A phenylalanine, its aromatic ring projecting from a helix, marked the site addressed here on pyridoxamine 5'-phosphate oxidase from Actinomycetota. The binder was a helical miniprotein of 70 residues. All structures were modeled rather than measured, so every effect on binding should be read as a prediction.

Target sequence: MPADLELLRRLALDEHGLATISTVRADGTVHSSVVNAGLIDDPVSGTPSVGFVARGDALKLRLLRTAGHATIVFRRGWNWAGAQGPVRIIGPDHPDPGFDQDRLPALLREVFRAATGTHDDWDEYDRVMAAERRAAVFIAAERLTGNG

Starting binder: SLREIFEAIMEETDHPYTEAMARNIFKVAMEEHEENGMSKEEATQLFVETMKDSKEDFDIDIDELLEELS

Structure prediction before any mutation:
């Protein structure tokens, strides 16, 4: 694993998956929020990515779909690392021709675990994710930045 | 207190994402207090403000819940 990708993975784990995601609105202003994210390979391209699980009706999901590109940053004190790249969304309302939708529940569990998520009842997890029409979001780590 | 706020939130939700976020934000706040010299009051503020910044993804009205606890 490249050293800059190792830094990103290390900081993601040290901050328990807490990251700030930023994407551009249609009017040129920036939307930012905190998400629980982790390092994971894109299930279609295999590209190292930062992934998180978003509500199907979330504003950030609509903005990410429209912009197709995002920046996500992990920070621990004075150290930081970020990834900038294209966005892939896979969910019940966002089928991807390269992904078998029957595997979506397993993908959502995988992304959640990569973000340090845990749960006692994975069948319940699947039901909740489906009820909220949650989607997996992948930001390809094409441009890596940081002070490490 | 920080732990009391955290526990109240955990009692109000069974949602796996909300629980994971609250737990992880609580861990960061406690680490800042215990390891990095942040006062307990500052760590509580960090927890509360970060929960608010994440609220779009929660199943509960975090603003209303935090107001009730204040």

At the start, the binder's second helix made most of the contacts, while acidic residues on its third helix faced target K60 and R134. Each round was compared with the reference, meaning the best design so far.

Round 1 combined the mutations H15Y and T50Y. Binder H15, in a loop, had rested against target V128 and hydrogen-bonded to E132, while T50, in the third helix, only grazed target V34. The pair underperformed badly in silico and was dropped. No reliable bound arrangement emerged. Losing the histidine's hydrogen bond may have mattered, but neither mutation was tested alone.

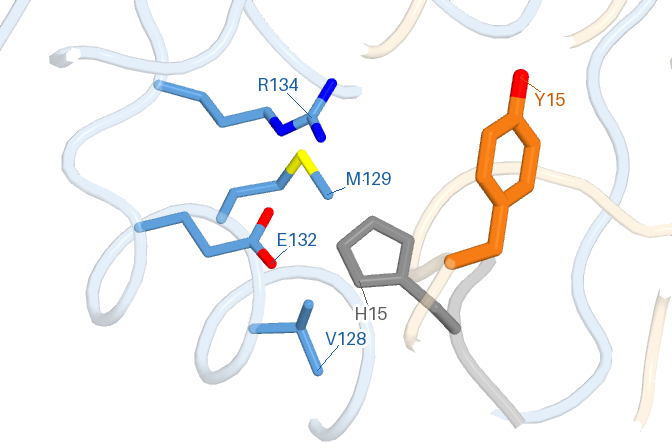
H15Y overlaid on the earlier pose, with the old side chain gray, the new one orange, and target V128, M129, E132 and R134 blue. These views use one predicted model apiece and draw its polar contacts as dashes; the discussion ignores those that don't recur across predictions.

Round 2 tried N24K in the second helix, where the asparagine hydrogen-bonded to target N36, T116 and the H16 backbone. Predicted binding was essentially unchanged, and N24 stayed. The lysine gave up the bond to N36 but reached the backbone of target A115 and T116, apparently an even trade.

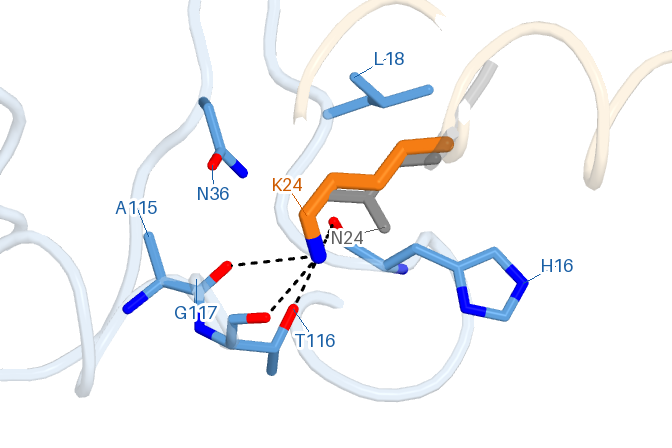
N24K beside target H16, L18, N36, A115 and T116.

In round 3, M21F replaced a second-helix methionine lying against target L18, V34, V35 and N36. The variant performed on a par with the reference in silico and was not kept. The ring covered the same residues, suggesting that either nonpolar side chain suited this patch.

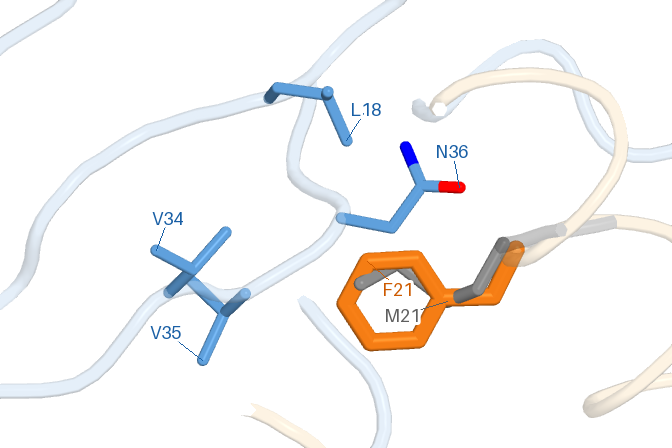
M21F with target L18, V34, V35 and N36.

Round 4 changed the same methionine, on the same patch, with M21W. This gave a poorer predicted binder, so M21 remained. The complex could not be modeled with confidence; perhaps the fused rings of tryptophan exceeded a space that had accepted phenylalanine.

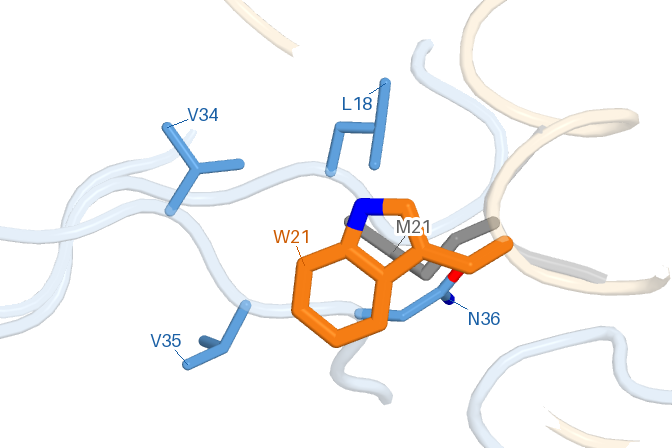
M21W with target L18, V34, V35 and N36.

Round 5, E31A, removed a second-helix glutamate that hydrogen-bonded to target H16 and formed a salt bridge with R76. The prediction hardly moved, and the reference stood. Alanine made no lasting contact, but binder E35 paired with target R76, which may have compensated.

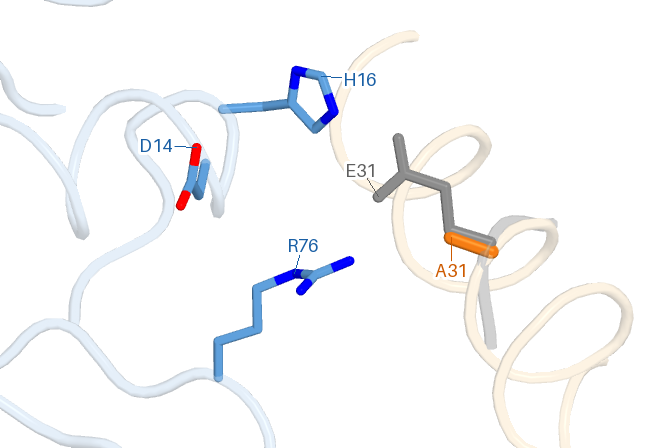
E31A near target D14, H16 and R76.

Round 6 introduced A20M in the second helix, where the alanine touched only target F112. The variant outperformed the reference by a wide margin in silico and replaced it. Methionine kept that contact and extended to target N36, A115 and G117, while binder E35 paired with target R76. The long, flexible side chain probably filled space that a methyl group had left empty, burying more surface.

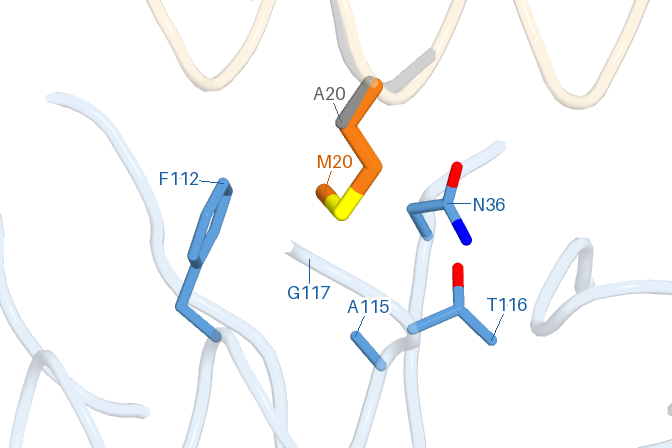
A20M among target N36, F112, A115, T116 and G117.

Round 7 made Y17I, one helical turn earlier. The tyrosine had hydrogen-bonded to the backbone of target N36 and leaned on R134. The result was a better predicted binder and became the reference. Isoleucine nestled against target V53, F112, M129 and R134, although binder M21 lost touch with target V34. A compact, branched hydrocarbon seemed to fit this largely nonpolar pocket well enough to outweigh the lost hydrogen bond.

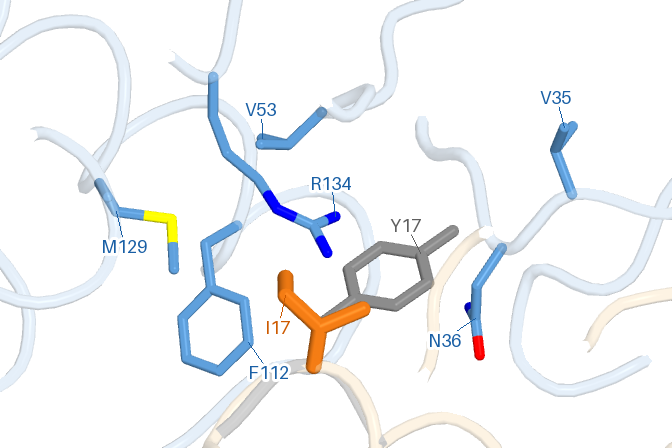
Y17I among target N36, V53, F112, M129 and R134.

Round 8 tested D14N, neutralizing a binder loop aspartate that only brushed target H119. It underperformed in silico and was set aside. The asparagine had no persistent partner on the target, and the contacts did not explain the decline.

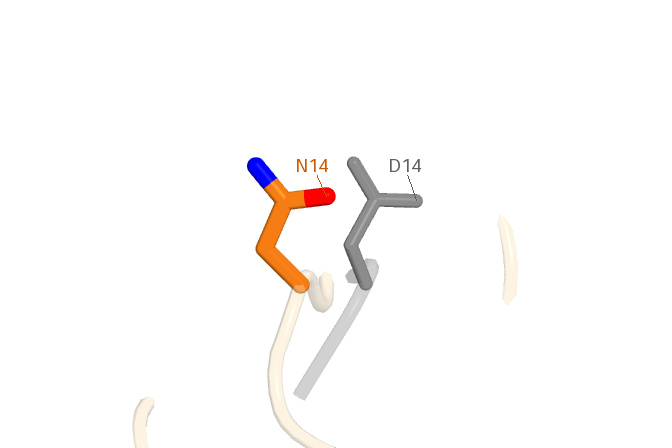
The binder's D14N, with no target residue near enough to draw.

Round 9 paired S54G with D57E in the third helix. The serine had skimmed target V34, while the aspartate formed salt bridges with target K60 and R134. Together the mutations outperformed the reference in silico, and both were carried forward. E57 kept those bridges and added packing on target V35, while G54 stayed marginal. Binder M21 and D53 settled against target V34, the latter through a hydrogen bond between backbones, and binder E56 left target A58 and L59. Glutamate's longer reach or glycine's flexibility could have let the helix shift, but their effects were not separated.

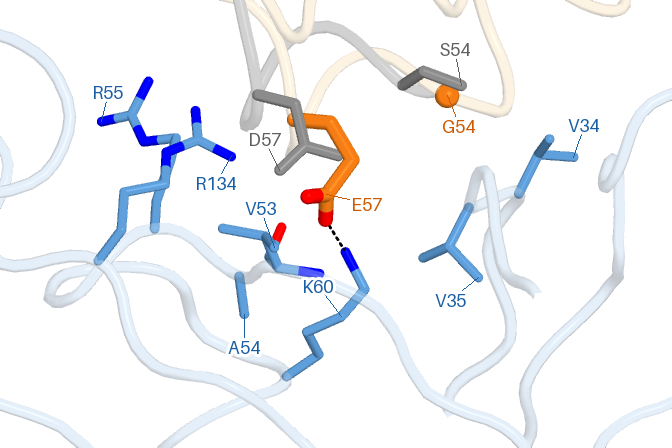
S54G and D57E with target V34, V35, K60 and R134.

In round 10, F58E altered a binder loop residue whose backbone hydrogen-bonded to target R55. The variant was a far poorer predicted binder and was discarded. It had no trustworthy placement on the target. A backbone bond needs no particular side chain, so the ring may instead have supported the binder's local structure.

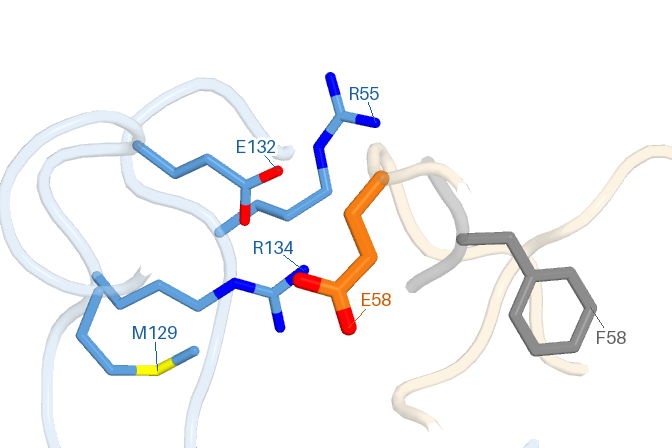
F58E overlaid on the earlier pose, near target R55, M129, E132 and R134.

Round 11 brought E56Y to the third helix, where the glutamate hydrogen-bonded to target H31 and paired with the positive charge of K60. It underperformed severely in silico, leaving the reference in place. No convincing complex was found, plausibly because a bulky, neutral ring could not replace the salt bridge.

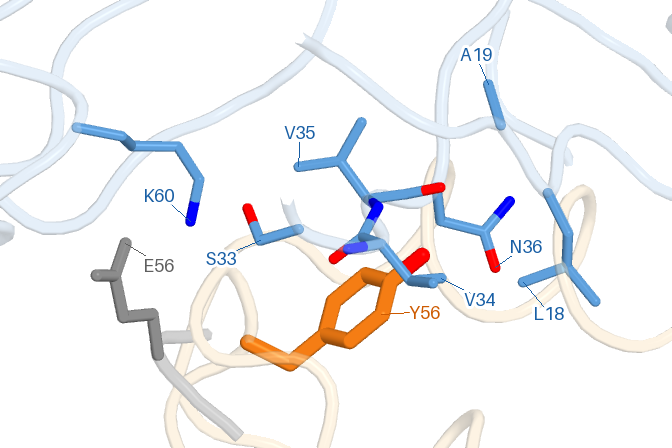
E56Y overlaid on the earlier pose, near target S33, V34, V35 and K60.

Round 12 used E56R to reverse the charge facing target H31 and K60. This too was a much poorer predicted binder, and E56 stayed. Its position on the target was again uncertain. Arginine may have repelled K60, but the simplest inference from both substitutions was that the carboxylate mattered.

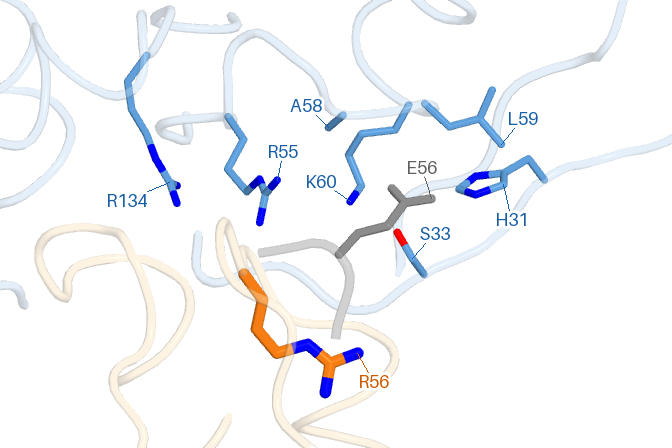
E56R overlaid on the earlier pose, near target H31, R55, K60 and R134.

Round 13 repeated D14N on the current reference, in which this binder aspartate had no stable target contact. Predicted binding stayed about level, and the mutation was not adopted. Asparagine again found no partner, so the earlier penalty may have depended on the surrounding design.

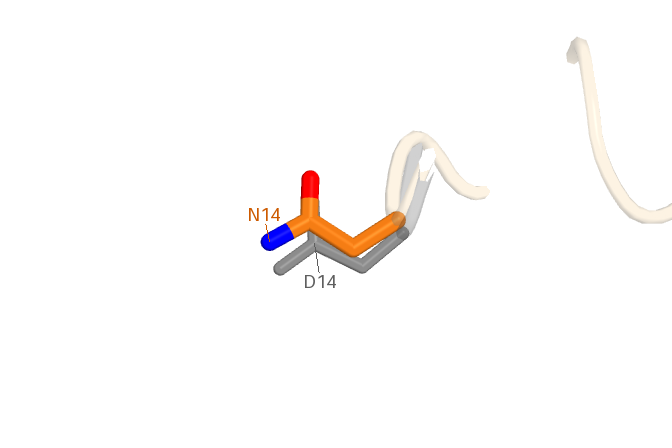
D14N in the binder loop, with no target residue within drawing range.

Round 14 examined K27F, at a second-helix lysine lying against target H16. The variant roughly matched the reference in silico and was not retained. Phenylalanine met the same histidine, and binder R23 gained a hydrogen bond to the backbone of target T116. The lysine's charge appeared dispensable.

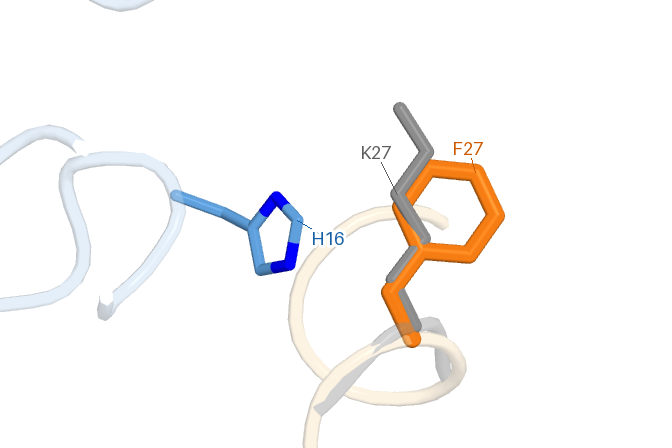
K27F beside target H16.

Round 15, I17Y, restored tyrosine where isoleucine touched target V53, F112, M129 and R134. The reversal underperformed in silico, so I17 was kept. Tyrosine reached all those residues plus Y125, without regaining its bond to target N36. As in round 7, fit seemed to matter more than size.

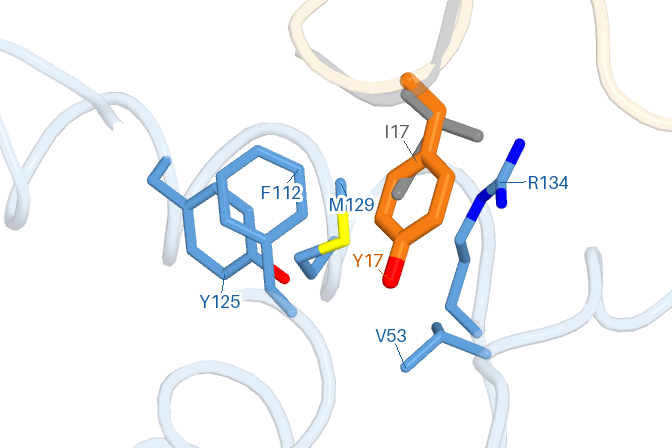
I17Y among target V53, F112, Y125, M129 and R134.

Round 16 exchanged isomers with I25L, at a second-helix position resting on target L18. A far poorer predicted binder resulted, and it was dropped. Leucine still touched L18 and binder E56 regained target A58, but binder D53 lost its packing and backbone hydrogen bond with target V34. Moving the side chain's branch point may have disturbed how the binder's helices sat together.

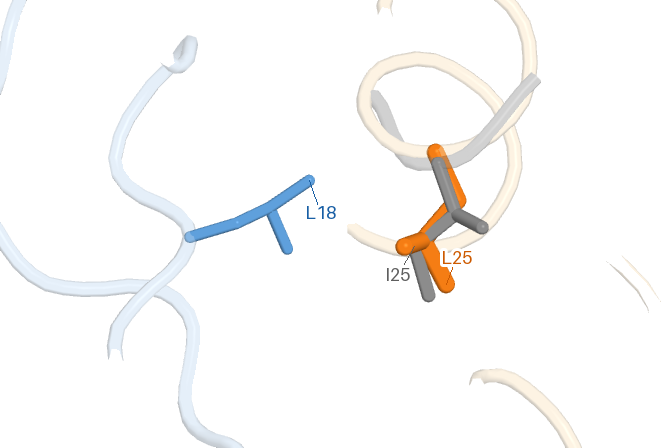
I25L beside target L18.

Round 17 combined E4K, at a first-helix position with no sustained target contact, and D53S, at the third-helix residue held against target V34. The pair made no appreciable difference in silico and was not kept. K4 remained uninvolved, and S53 preserved both the packing and the hydrogen bond, as expected for a bond between backbones.

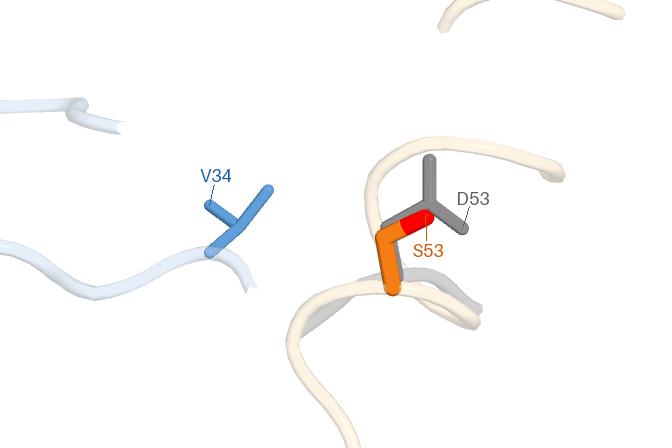
D53S beside target V34.

Round 18 tried M20W, replacing the methionine that lay against target N36, F112, A115 and G117. It underperformed the reference in silico, and M20 stayed. Tryptophan added hydrogen bonds to target A115 and T116 but lost N36, while binder P16 traded target F112 for V128. The rigid indole probably fitted less snugly, even though there had been room for more than alanine.

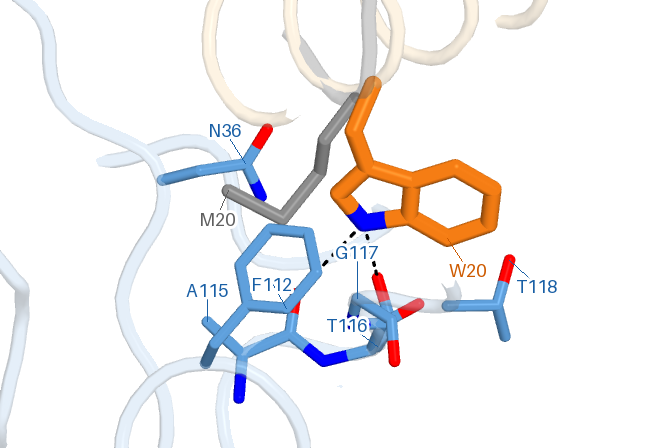
M20W among target N36, F112, A115, T116 and G117.

The best design overall came from round 9 and carried Y17I, A20M, S54G and D57E. It was a far better predicted binder than the start, with a confidently modeled interface.

Final binder: SLREIFEAIMEETDHPITEMMARNIFKVAMEEHEENGMSKEEATQLFVETMKDGKEEFDIDIDELLEELS

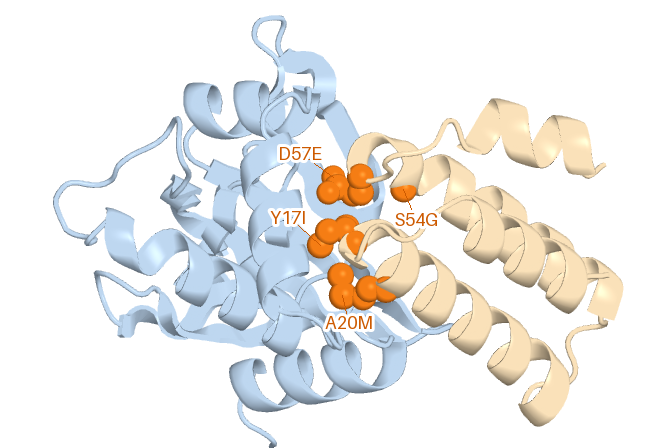
The final complex, with the target pale blue, the binder pale orange and the side chains changed from the start as orange spheres.

Against this target, the predictions favored well-fitted nonpolar side chains around F112: isoleucine at binder position 17 and methionine at 20. They accepted methionine or phenylalanine at 21, beside target V34 to N36, and strongly preferred isoleucine to leucine at 25, over target L18. They also favored acidic residues at binder 56 and 57, facing target K60 and R134, with E57 and G54 supported only as a pair. The best model held a backbone bond from binder 53 to target V34 and retained binder H15, T50 and F58, whereas positions 24, 27 and 31 tolerated the substitutions tried. The changes to avoid, by these predictions, were tyrosine at 17, tryptophan at 20 or 21, tyrosines at 15 and 50 together, glutamate at 58, and loss of the negative charge at 56.